Designing a nanobody against an AbiEi-domain transcriptional regulator

The surface this nanobody covers combines helices bearing greasy and acidic side chains, a short strand, and a tryptophan-bearing loop. It belongs to an alphaproteobacterial transcriptional regulator with an AbiEi antitoxin domain, from a type IV toxin-antitoxin system. All structures and binding effects described here are computed, not measured.

The target sequence is MFTDPKLGVIEGKNSGLPWDWGLTMSTPERAILEAMDELPHHESFHTLDMVFESLTTLRPRLISDLLQACQKIKVKRLFFVFADRHDHPWRKRIDPQAFNLGSGDRALIQGGKIHPRYRIMVPEEFVKPEAEHGA

The starting nanobody is QVQLVESGGGLVQAGGSLRLSCAASGSFLILYGVGWYRQAPGKQRELVAAIYGVSRTKYADSVKGRFTLSRDNAKNTVYLQMNSLKPEDTAVYYCNVEQEEDYWGQGTQVTVSS

Modelled complex:
């Protein structure tokens, strides 16, 4: 998924507990992008909506580096759908136009609505209904 | 700060099965590496199984092929399915996130009778 496999990865032992089983942990920034790849079949939009709501303190530089390294257009488009929906303070530090989001429409699900900005089909509640100029 | 509650332990005959649950509040387990540990009387706590990322799992040699991890993110819960249980699996089982080593719950007792 990423051109740099070590971006957003925590290596080594942290607490004196023996983690020499060769497992590496993702930071929250990397973990949420990995979770986007599971939509729609192995994870639900509503579950990830709740998770994304909790991500109030993500690091914009790390997210931006991960998005530049990300090879999956679906993942990047979905990330911005959720990021625009939740509008956490760190979202303002990230410009979607700085990244390759591909072109054309993406039919990810049936029975949804094409997101007007990111051109990927998502559940209707993920398409902003209103407050464009009031926000 | 994630809070974890273990459940699903009990008394079972050798060869039997149990499913342990690790339910979280305060944060979401999909964002963490989660380990199952066990401690038998008079022994040190040992890591038994771990799940990281979406589906990366690893097991202690003593439980490979018998224990299986899974995750249900809608319930914010990680499960440990324990099959073909042996008396030496008798212990208190704990779950913990890799980044929060100072916080341990009460655990759930597993007792395997011969």
């Amino acid at each position: 998924m990423f051109t740099d496999p070590k971006l957003g990865v925590i290596e080594g032992k942290n607490s004196g507990l023996p983690w020499d089983w060769g497992l590496t942990m993702s930071t929250p920034e990397r973990a949420i992008l990995e979770a986007m790849d599971e939509l729609p079949h192995h994870e639900s939009f509503h579950t990830l909506d709740m998770v994304f709501e909790s991500l109030t303190t993500l690091r914009p530089r790390l997210i931006s580096d991960l998005l530049q390294a990300c090879q999956k257009i679906k993942v990047k488009r979905l990330f911005f759908v959720f990021a625009d929906r939740h509008d956490h303070p760190w979202r303002k530090r990230i410009d979607p136009q700085a990244f390759n989001l591909g072109s054309g429409d993406r039919a990810l699900i049936q029975g949804g609505k094409i997101h007007p900005r990111y051109r990927i089909m998502v559940p209707e509640e993920f398409v902003k209904p209103e407050a464009e100029h009031g926000a | 700060q994630v809070q974890l509650v273990e459940s699903g332990g009990g008394l079972v005959q050798a060869g039997g099965s149990l499913r342990l649950s690790c339910a979280a509040s305060g944060s979401f387990l999909i964002l963490y590496g989660v380990g199952w540990y066990r401690q038998a009387p008079g022994k040190q706590r040992e890591l038994v199984a771990a799940i990281y990322g979406v589906s990366r799992t690893k097991y202690a040699d003593s439980v490979k092929g018998r224990f299986t991890l899974s995750r249900d993110n809608a319930k914010n819960t990680v499960y440990l399915q324990m099959n073909s249980l042996k008396p030496e699996d008798t212990a208190v089982y704990y779950c913990n996130v890799e980044q929060e080593e100072d916080y341990w719950g009460q655990g759930t007792q597993v007792t395997v009778s011969s």

Residues are numbered sequentially along each chain, not by an antibody scheme. In the binder's CDR1, Phe28, Ile30 and Leu31 gather around the target's helical Val51. In CDR2, Tyr52 lies against the target's strand and Val54 against its Glu34 and Glu38. Binder Leu47, Lys58 and Ala60 meet target Trp21. Each round mutates the working design, the best binder so far, and is judged against it.

Does Phe28→Leu + Tyr52→Phe strengthen or weaken the modelled complex? It weakens it greatly. Binder Phe28 originally rests on target Met50, Val51 and Ser54, and Tyr52 on target Thr24 and Met25. One mutation removes a ring and the other a hydroxyl, and the variant finds no reliable pose. Neither can be blamed individually, and both are dropped.

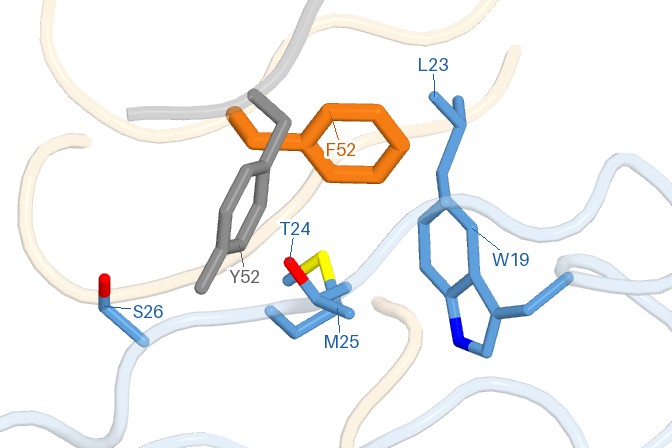
Tyr52→Phe near target Thr24 and Met25, with the old side chain gray, the new one orange and target residues blue. In every panel, a dashed line is a polar contact in that particular model; some don't hold up in repeat predictions, and the text doesn't count them.

Is Leu31→Ala + Gln99→Phe expected to increase affinity? No, a large decrease is expected. Binder Leu31 packs against target Val51 and Leu55, while Gln99 in CDR3 only grazes target Ile10 and Met25. The variant cannot be placed with confidence. Shortening the leucine plausibly leaves a hydrophobic gap, though the new phenylalanine may also contribute.

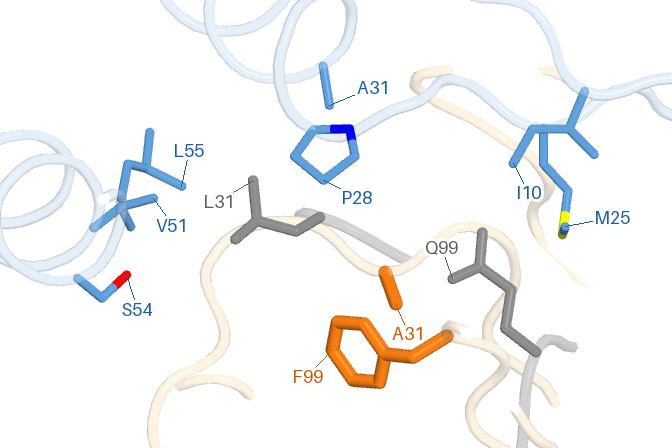
Leu31→Ala + Gln99→Phe laid onto the earlier pose, near target Ile10, Met25, Val51 and Leu55.

How does Ile30→Leu rate for predicted binding? Neutral, most likely. Either side chain rests on target Val51, as suits two hydrophobic residues of equal size. Binder Arg56 gains a hydrogen bond to target Ser26 without any clear benefit, so isoleucine stays.

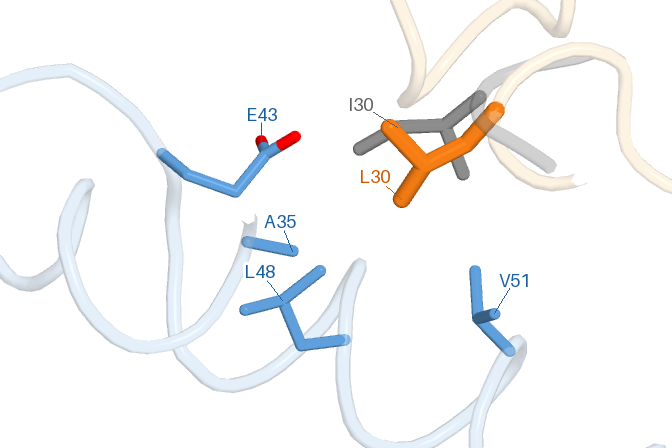
Ile30→Leu near target Leu48 and Val51.

Would Phe28→Pro help or hurt the predicted interaction? It would hurt. Proline still reaches target Val51 and Ser54 but gives up Met50, and binder Val54 loses its packing on target Glu34. The small ring probably covers too little of the helix, and it may also constrain CDR1.

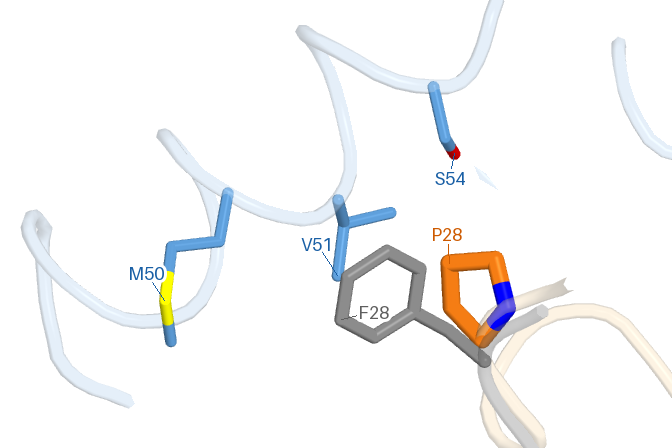
Phe28→Pro near target Met50, Val51 and Ser54.

Would Phe28→Tyr + Leu31→Ser leave the binder holding the target any differently? Yes, far more weakly in the prediction. Both original residues lie on the greasy patch around target Val51, and both replacements bring a hydroxyl, which is costly to bury without a partner. No dependable pose emerges, and this round cannot separate the two effects.

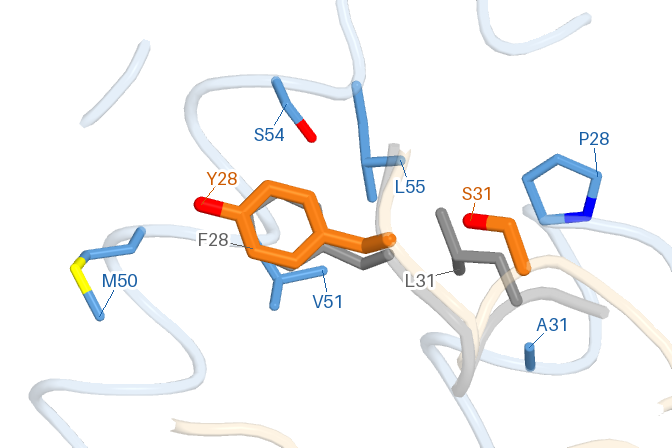
Phe28→Tyr + Leu31→Ser near target Met50, Val51, Ser54 and Leu55.

Say we put Arg56→Trp into the binder: gain, loss or no real change? A predicted loss. This CDR2 arginine brushes target Thr24 and Glu34, and tryptophan similarly brushes Ser26 and Glu34. Such faint contacts explain little, but removing a positive charge beside the acidic Glu34 may be the cost.

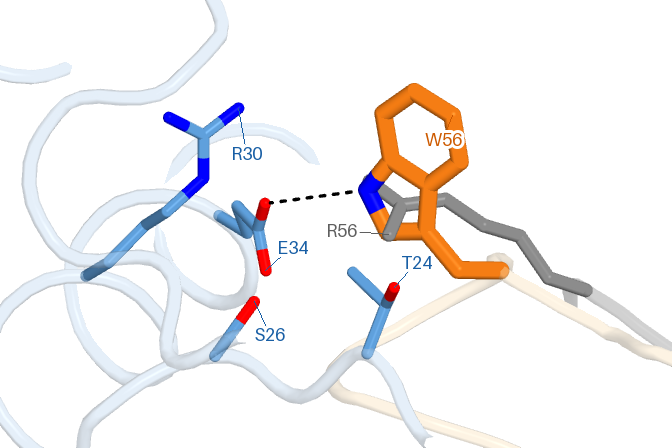
Arg56→Trp near target Thr24, Ser26, Arg30 and Glu34.

Does Tyr52→Ser strengthen or weaken the computed complex? It weakens it. Tyrosine lies against target Thr24 and Met25, whereas serine keeps no stable contact and the binder shifts. The position seems to need enough nonpolar bulk to reach the strand.

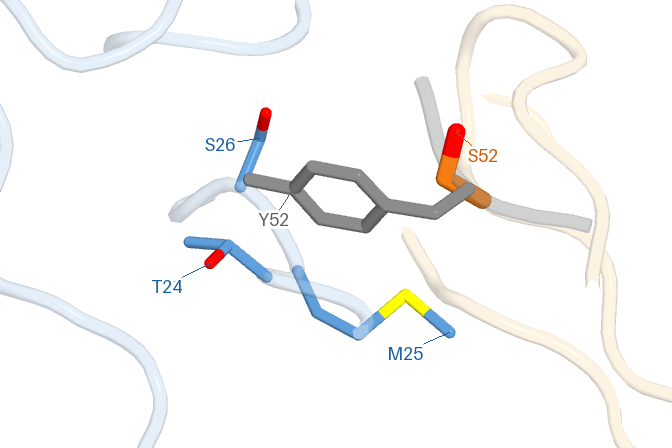
Tyr52→Ser near target Thr24, Met25 and Ser26.

Is Arg56→Ile expected to raise affinity? No, a decrease is expected. Isoleucine loses even the arginine's light touch on target Thr24 and Glu34. Binder Val54 picks up target Ala35, but binder Lys58 lets go of target Leu23. Two different hydrophobic replacements now fare worse, suggesting that this polar spot prefers a long, positive side chain.

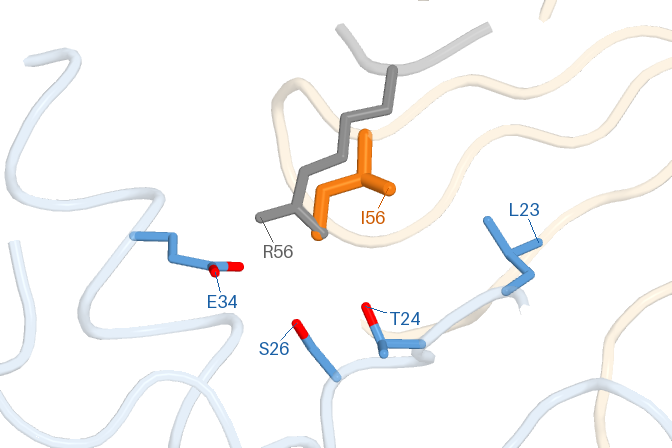
Arg56→Ile near target Leu23, Thr24, Ser26 and Glu34.

How does Phe28→Met + Ile30→Leu rate for modelled binding? Harmful, most likely. Both positions originally touch target Val51, and the variant has no trustworthy pose. Since Ile30→Leu alone is neutral, suspicion falls on the methionine, whose flexible chain may be a poor substitute for a flat ring.

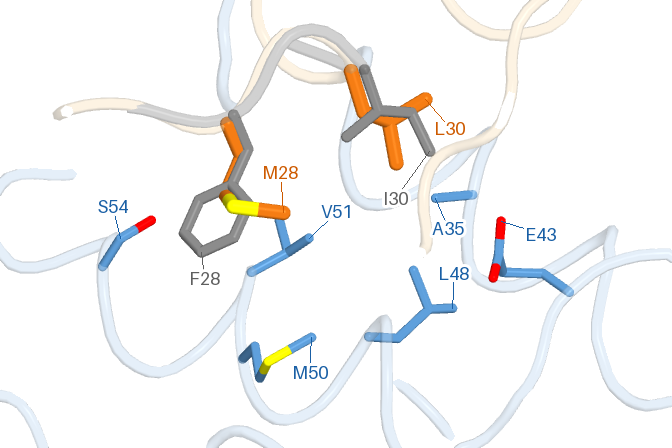
Phe28→Met + Ile30→Leu near target Leu48, Met50, Val51 and Ser54.

Would Phe28→Trp + Tyr59→Arg help or hurt the predicted interaction? It would help. Tryptophan keeps the packing on target Met50 and Val51, though not on Ser54. At position 59 in CDR2, arginine only skims target Trp21, as tyrosine does. A broader ring on the greasy helix is an appealing explanation, but neither mutation is tested alone. Both enter the working design.

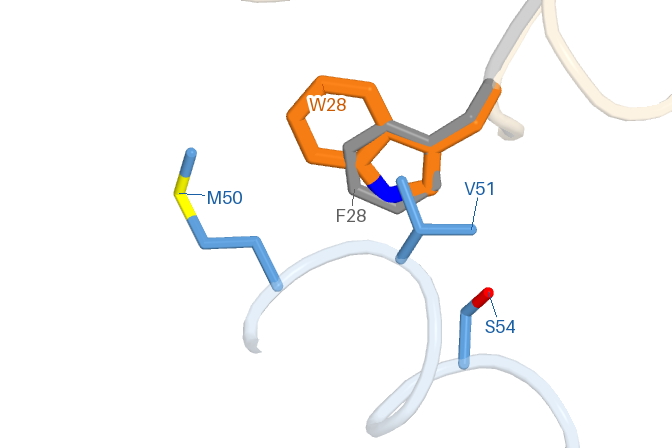
Phe28→Trp near target Met50, Val51 and Ser54.

Would Trp28→Leu make the binder hold the target any differently? Yes, it is predicted to bind far more weakly. The ring that covers target Met50 and Val51 is gone, and no convincing pose remains. This single mutation suggests that hydrophobicity is not enough here, and that size and flatness matter too.

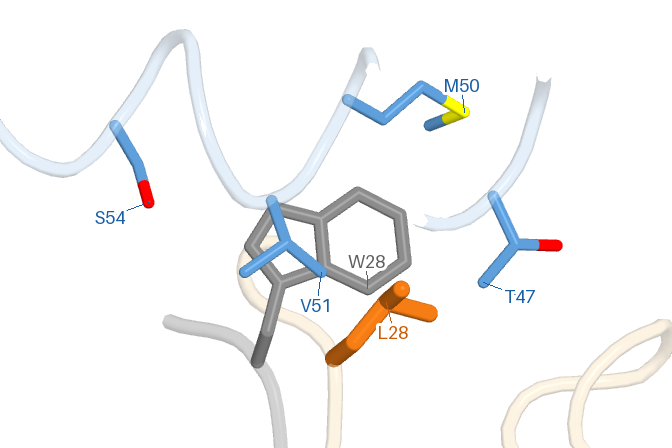
Trp28→Leu near target Thr47, Met50, Val51 and Ser54.

Say we introduce Trp28→Asp + Val54→Tyr: gain, loss or no real change? A large predicted loss. Aspartate trades packing on target Met50 and Val51 for a hydrogen bond to Ser54. Where valine meets target Glu34 and Glu38, tyrosine meets Ala35, Glu38 and Glu43, hydrogen bonding to the last. The binder shifts, bringing its Leu31 and Tyr32 onto target Pro28 and taking its Ala60 off target Trp21. The new contacts apparently cannot repay the lost packing, though either mutation could be responsible.

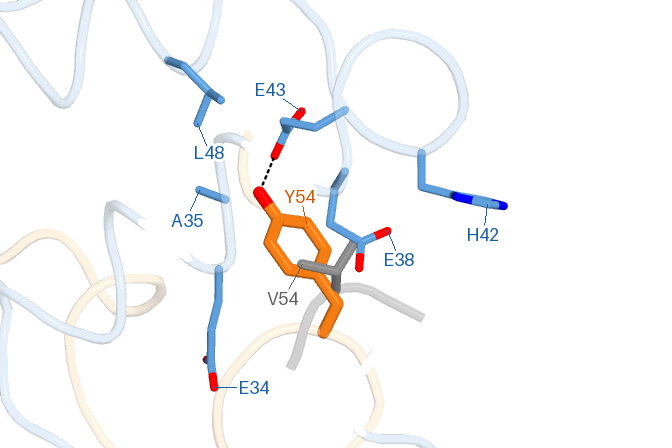
Val54→Tyr near target Glu34, Ala35, Glu38 and Glu43.

Does Trp28→Asp + Gly53→Ala strengthen or weaken the modelled complex? It weakens it sharply, and the pose is unresolved. Aspartate puts a charge where the ring covers target Met50 and Val51, while alanine adds a methyl where the CDR2 glycine just grazes target Glu34. Losing the ring is the likelier cause, but crowding at position 53 is not excluded.

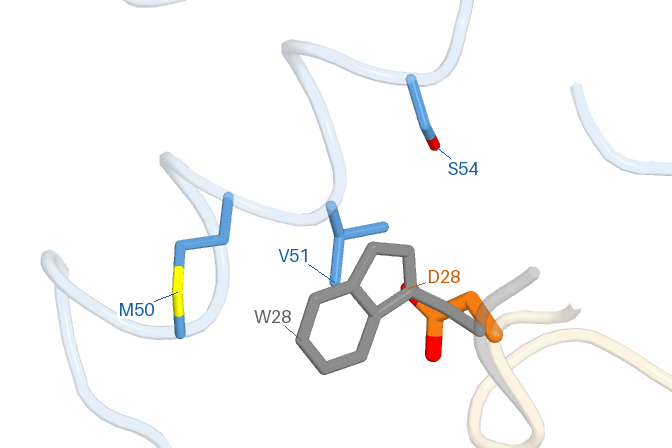
Trp28→Asp laid onto the earlier pose, near target Met50, Val51 and Ser54.

Is Trp28→Val + Glu100→Phe expected to increase affinity? No, a steep decrease is expected, with no reliable pose. Binder Glu100 in CDR3 has no lasting target contact to lose. Valine, even smaller than leucine, probably leaves target Met50 and Val51 poorly covered, although the phenylalanine's share is unknown.

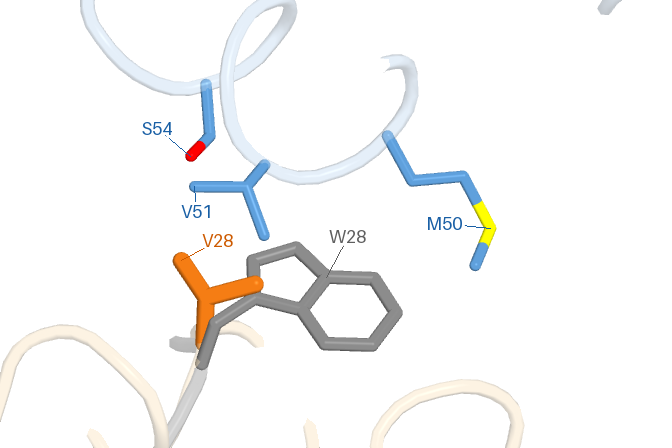
Trp28→Val near target Met50, Val51 and Ser54.

How does Trp28→Leu + Glu101→His rate for computed binding? Very harmful, most likely. Binder Glu101 in CDR3 lightly touches target Ser15 and Gly16, and the variant cannot be confidently placed. Leucine alone already undoes the hold on target Met50 and Val51, so we learn only that histidine does not rescue it.

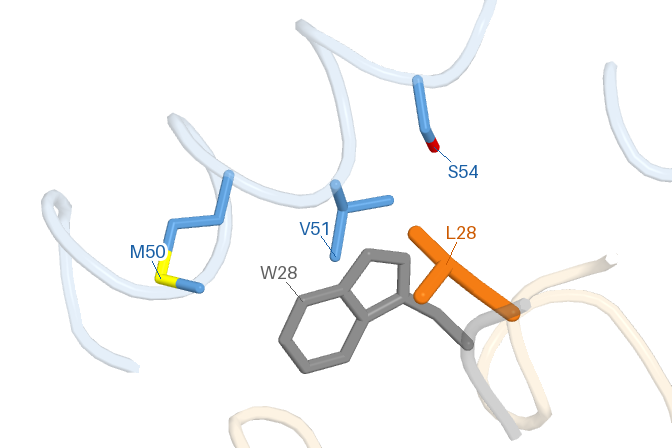
Trp28→Leu near target Met50, Val51 and Ser54.

Would Tyr52→Leu help or hurt the predicted interaction? It would help greatly. In the working design, tyrosine packs on target Leu23, Thr24 and Met25 and hydrogen bonds to the Thr24 backbone. Leucine keeps Leu23 and Met25, and its own backbone now hydrogen bonds to that of target Ser26. Binder Val54 also gains packing on target Ala31 and a backbone hydrogen bond to target Glu34. Leucine seems compact enough to let CDR2 settle closer while keeping the nonpolar reach that serine lacks. It joins the working design.

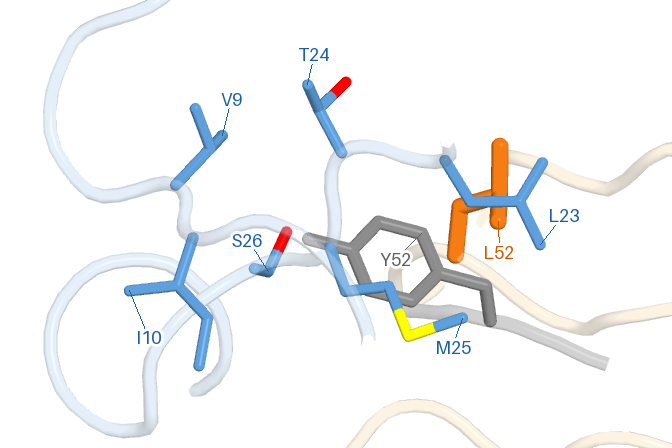
Tyr52→Leu near target Leu23, Thr24, Met25 and Ser26.

Would Tyr32→Leu leave the binder holding the target any differently? Yes, far more weakly in the model. This CDR1 tyrosine only brushes target Pro28, yet leucine makes no stable contact and the pose moves. So light a contact does not explain the loss, and the ring may instead help shape the binder's loops.

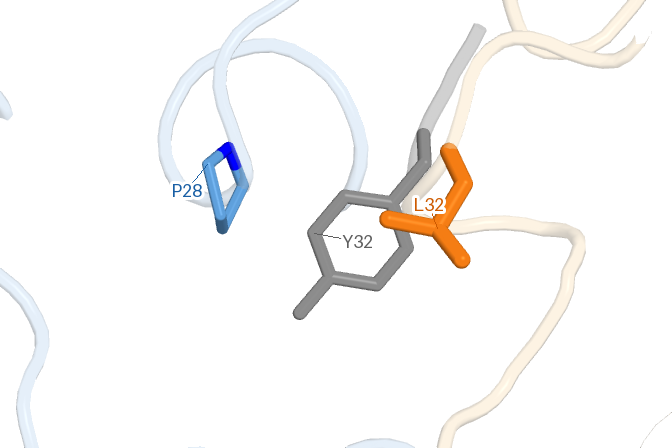
Tyr32→Leu near target Pro28.

Say we make Leu31→Ser: gain, loss or no real change? A large predicted loss. Leucine packs against target Val51 and Leu55, and with a small polar serine there the binder finds no credible pose. This isolates position 31, and suggests that losing its hydrophobic bulk could account for much of the damage in the earlier pairs containing alanine or serine there.

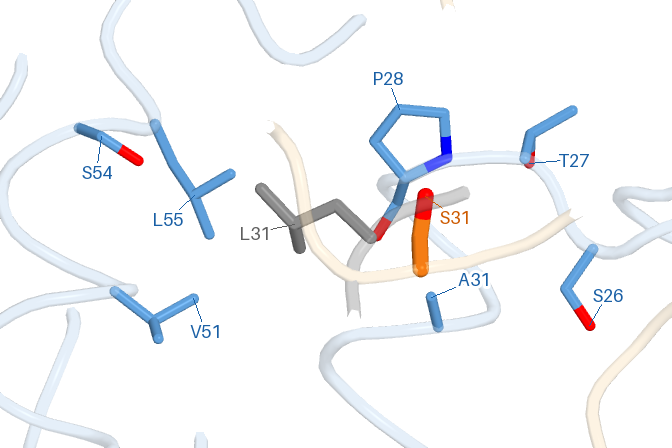
Leu31→Ser laid onto the earlier pose, near target Pro28, Ala31, Val51 and Leu55.

The best design overall carries Phe28→Trp + Tyr52→Leu + Tyr59→Arg. It is predicted to bind far better than the starting nanobody, with a confidently modelled interface.

Its sequence is QVQLVESGGGLVQAGGSLRLSCAASGSWLILYGVGWYRQAPGKQRELVAAILGVSRTKRADSVKGRFTLSRDNAKNTVYLQMNSLKPEDTAVYYCNVEQEEDYWGQGTQVTVSS

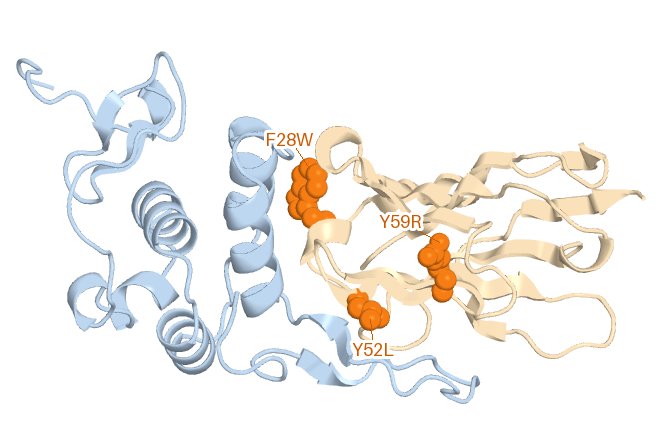
The whole final complex, with the target pale blue, the binder pale orange and side chains that differ from the start as orange spheres.

What does this target want from a binder? The predictions favor firm hydrophobic cover for its Met50, Val51 and Leu55, supplied by a large aromatic ring at binder position 28, leucine at 31, and isoleucine or leucine at 30. They also favor keeping binder Tyr32, despite its slight contact.

Along the target's strand, they favor a medium-sized hydrophobic residue at binder position 52, with leucine packing on target Leu23 and Met25 while the backbone pairs with Ser26. Binder Val54 lies against the helix carrying target Ala31 and Glu34. Arginine is preferred at binder position 56, where it finally forms a salt bridge with target Glu34 and hydrogen bonds to Ser26 and the Thr24 backbone, despite the like charge of target Arg30 nearby. Binder Leu47, Lys58 and Ala60 cover target Trp21, though no round tests them.

The predictions argue against small, aliphatic or charged residues at binder position 28, small or polar ones at 31, serine at 52 and hydrophobic replacements at 56. On this surface they favor close nonpolar packing, with hydrogen bonds that accompany it rather than replace it.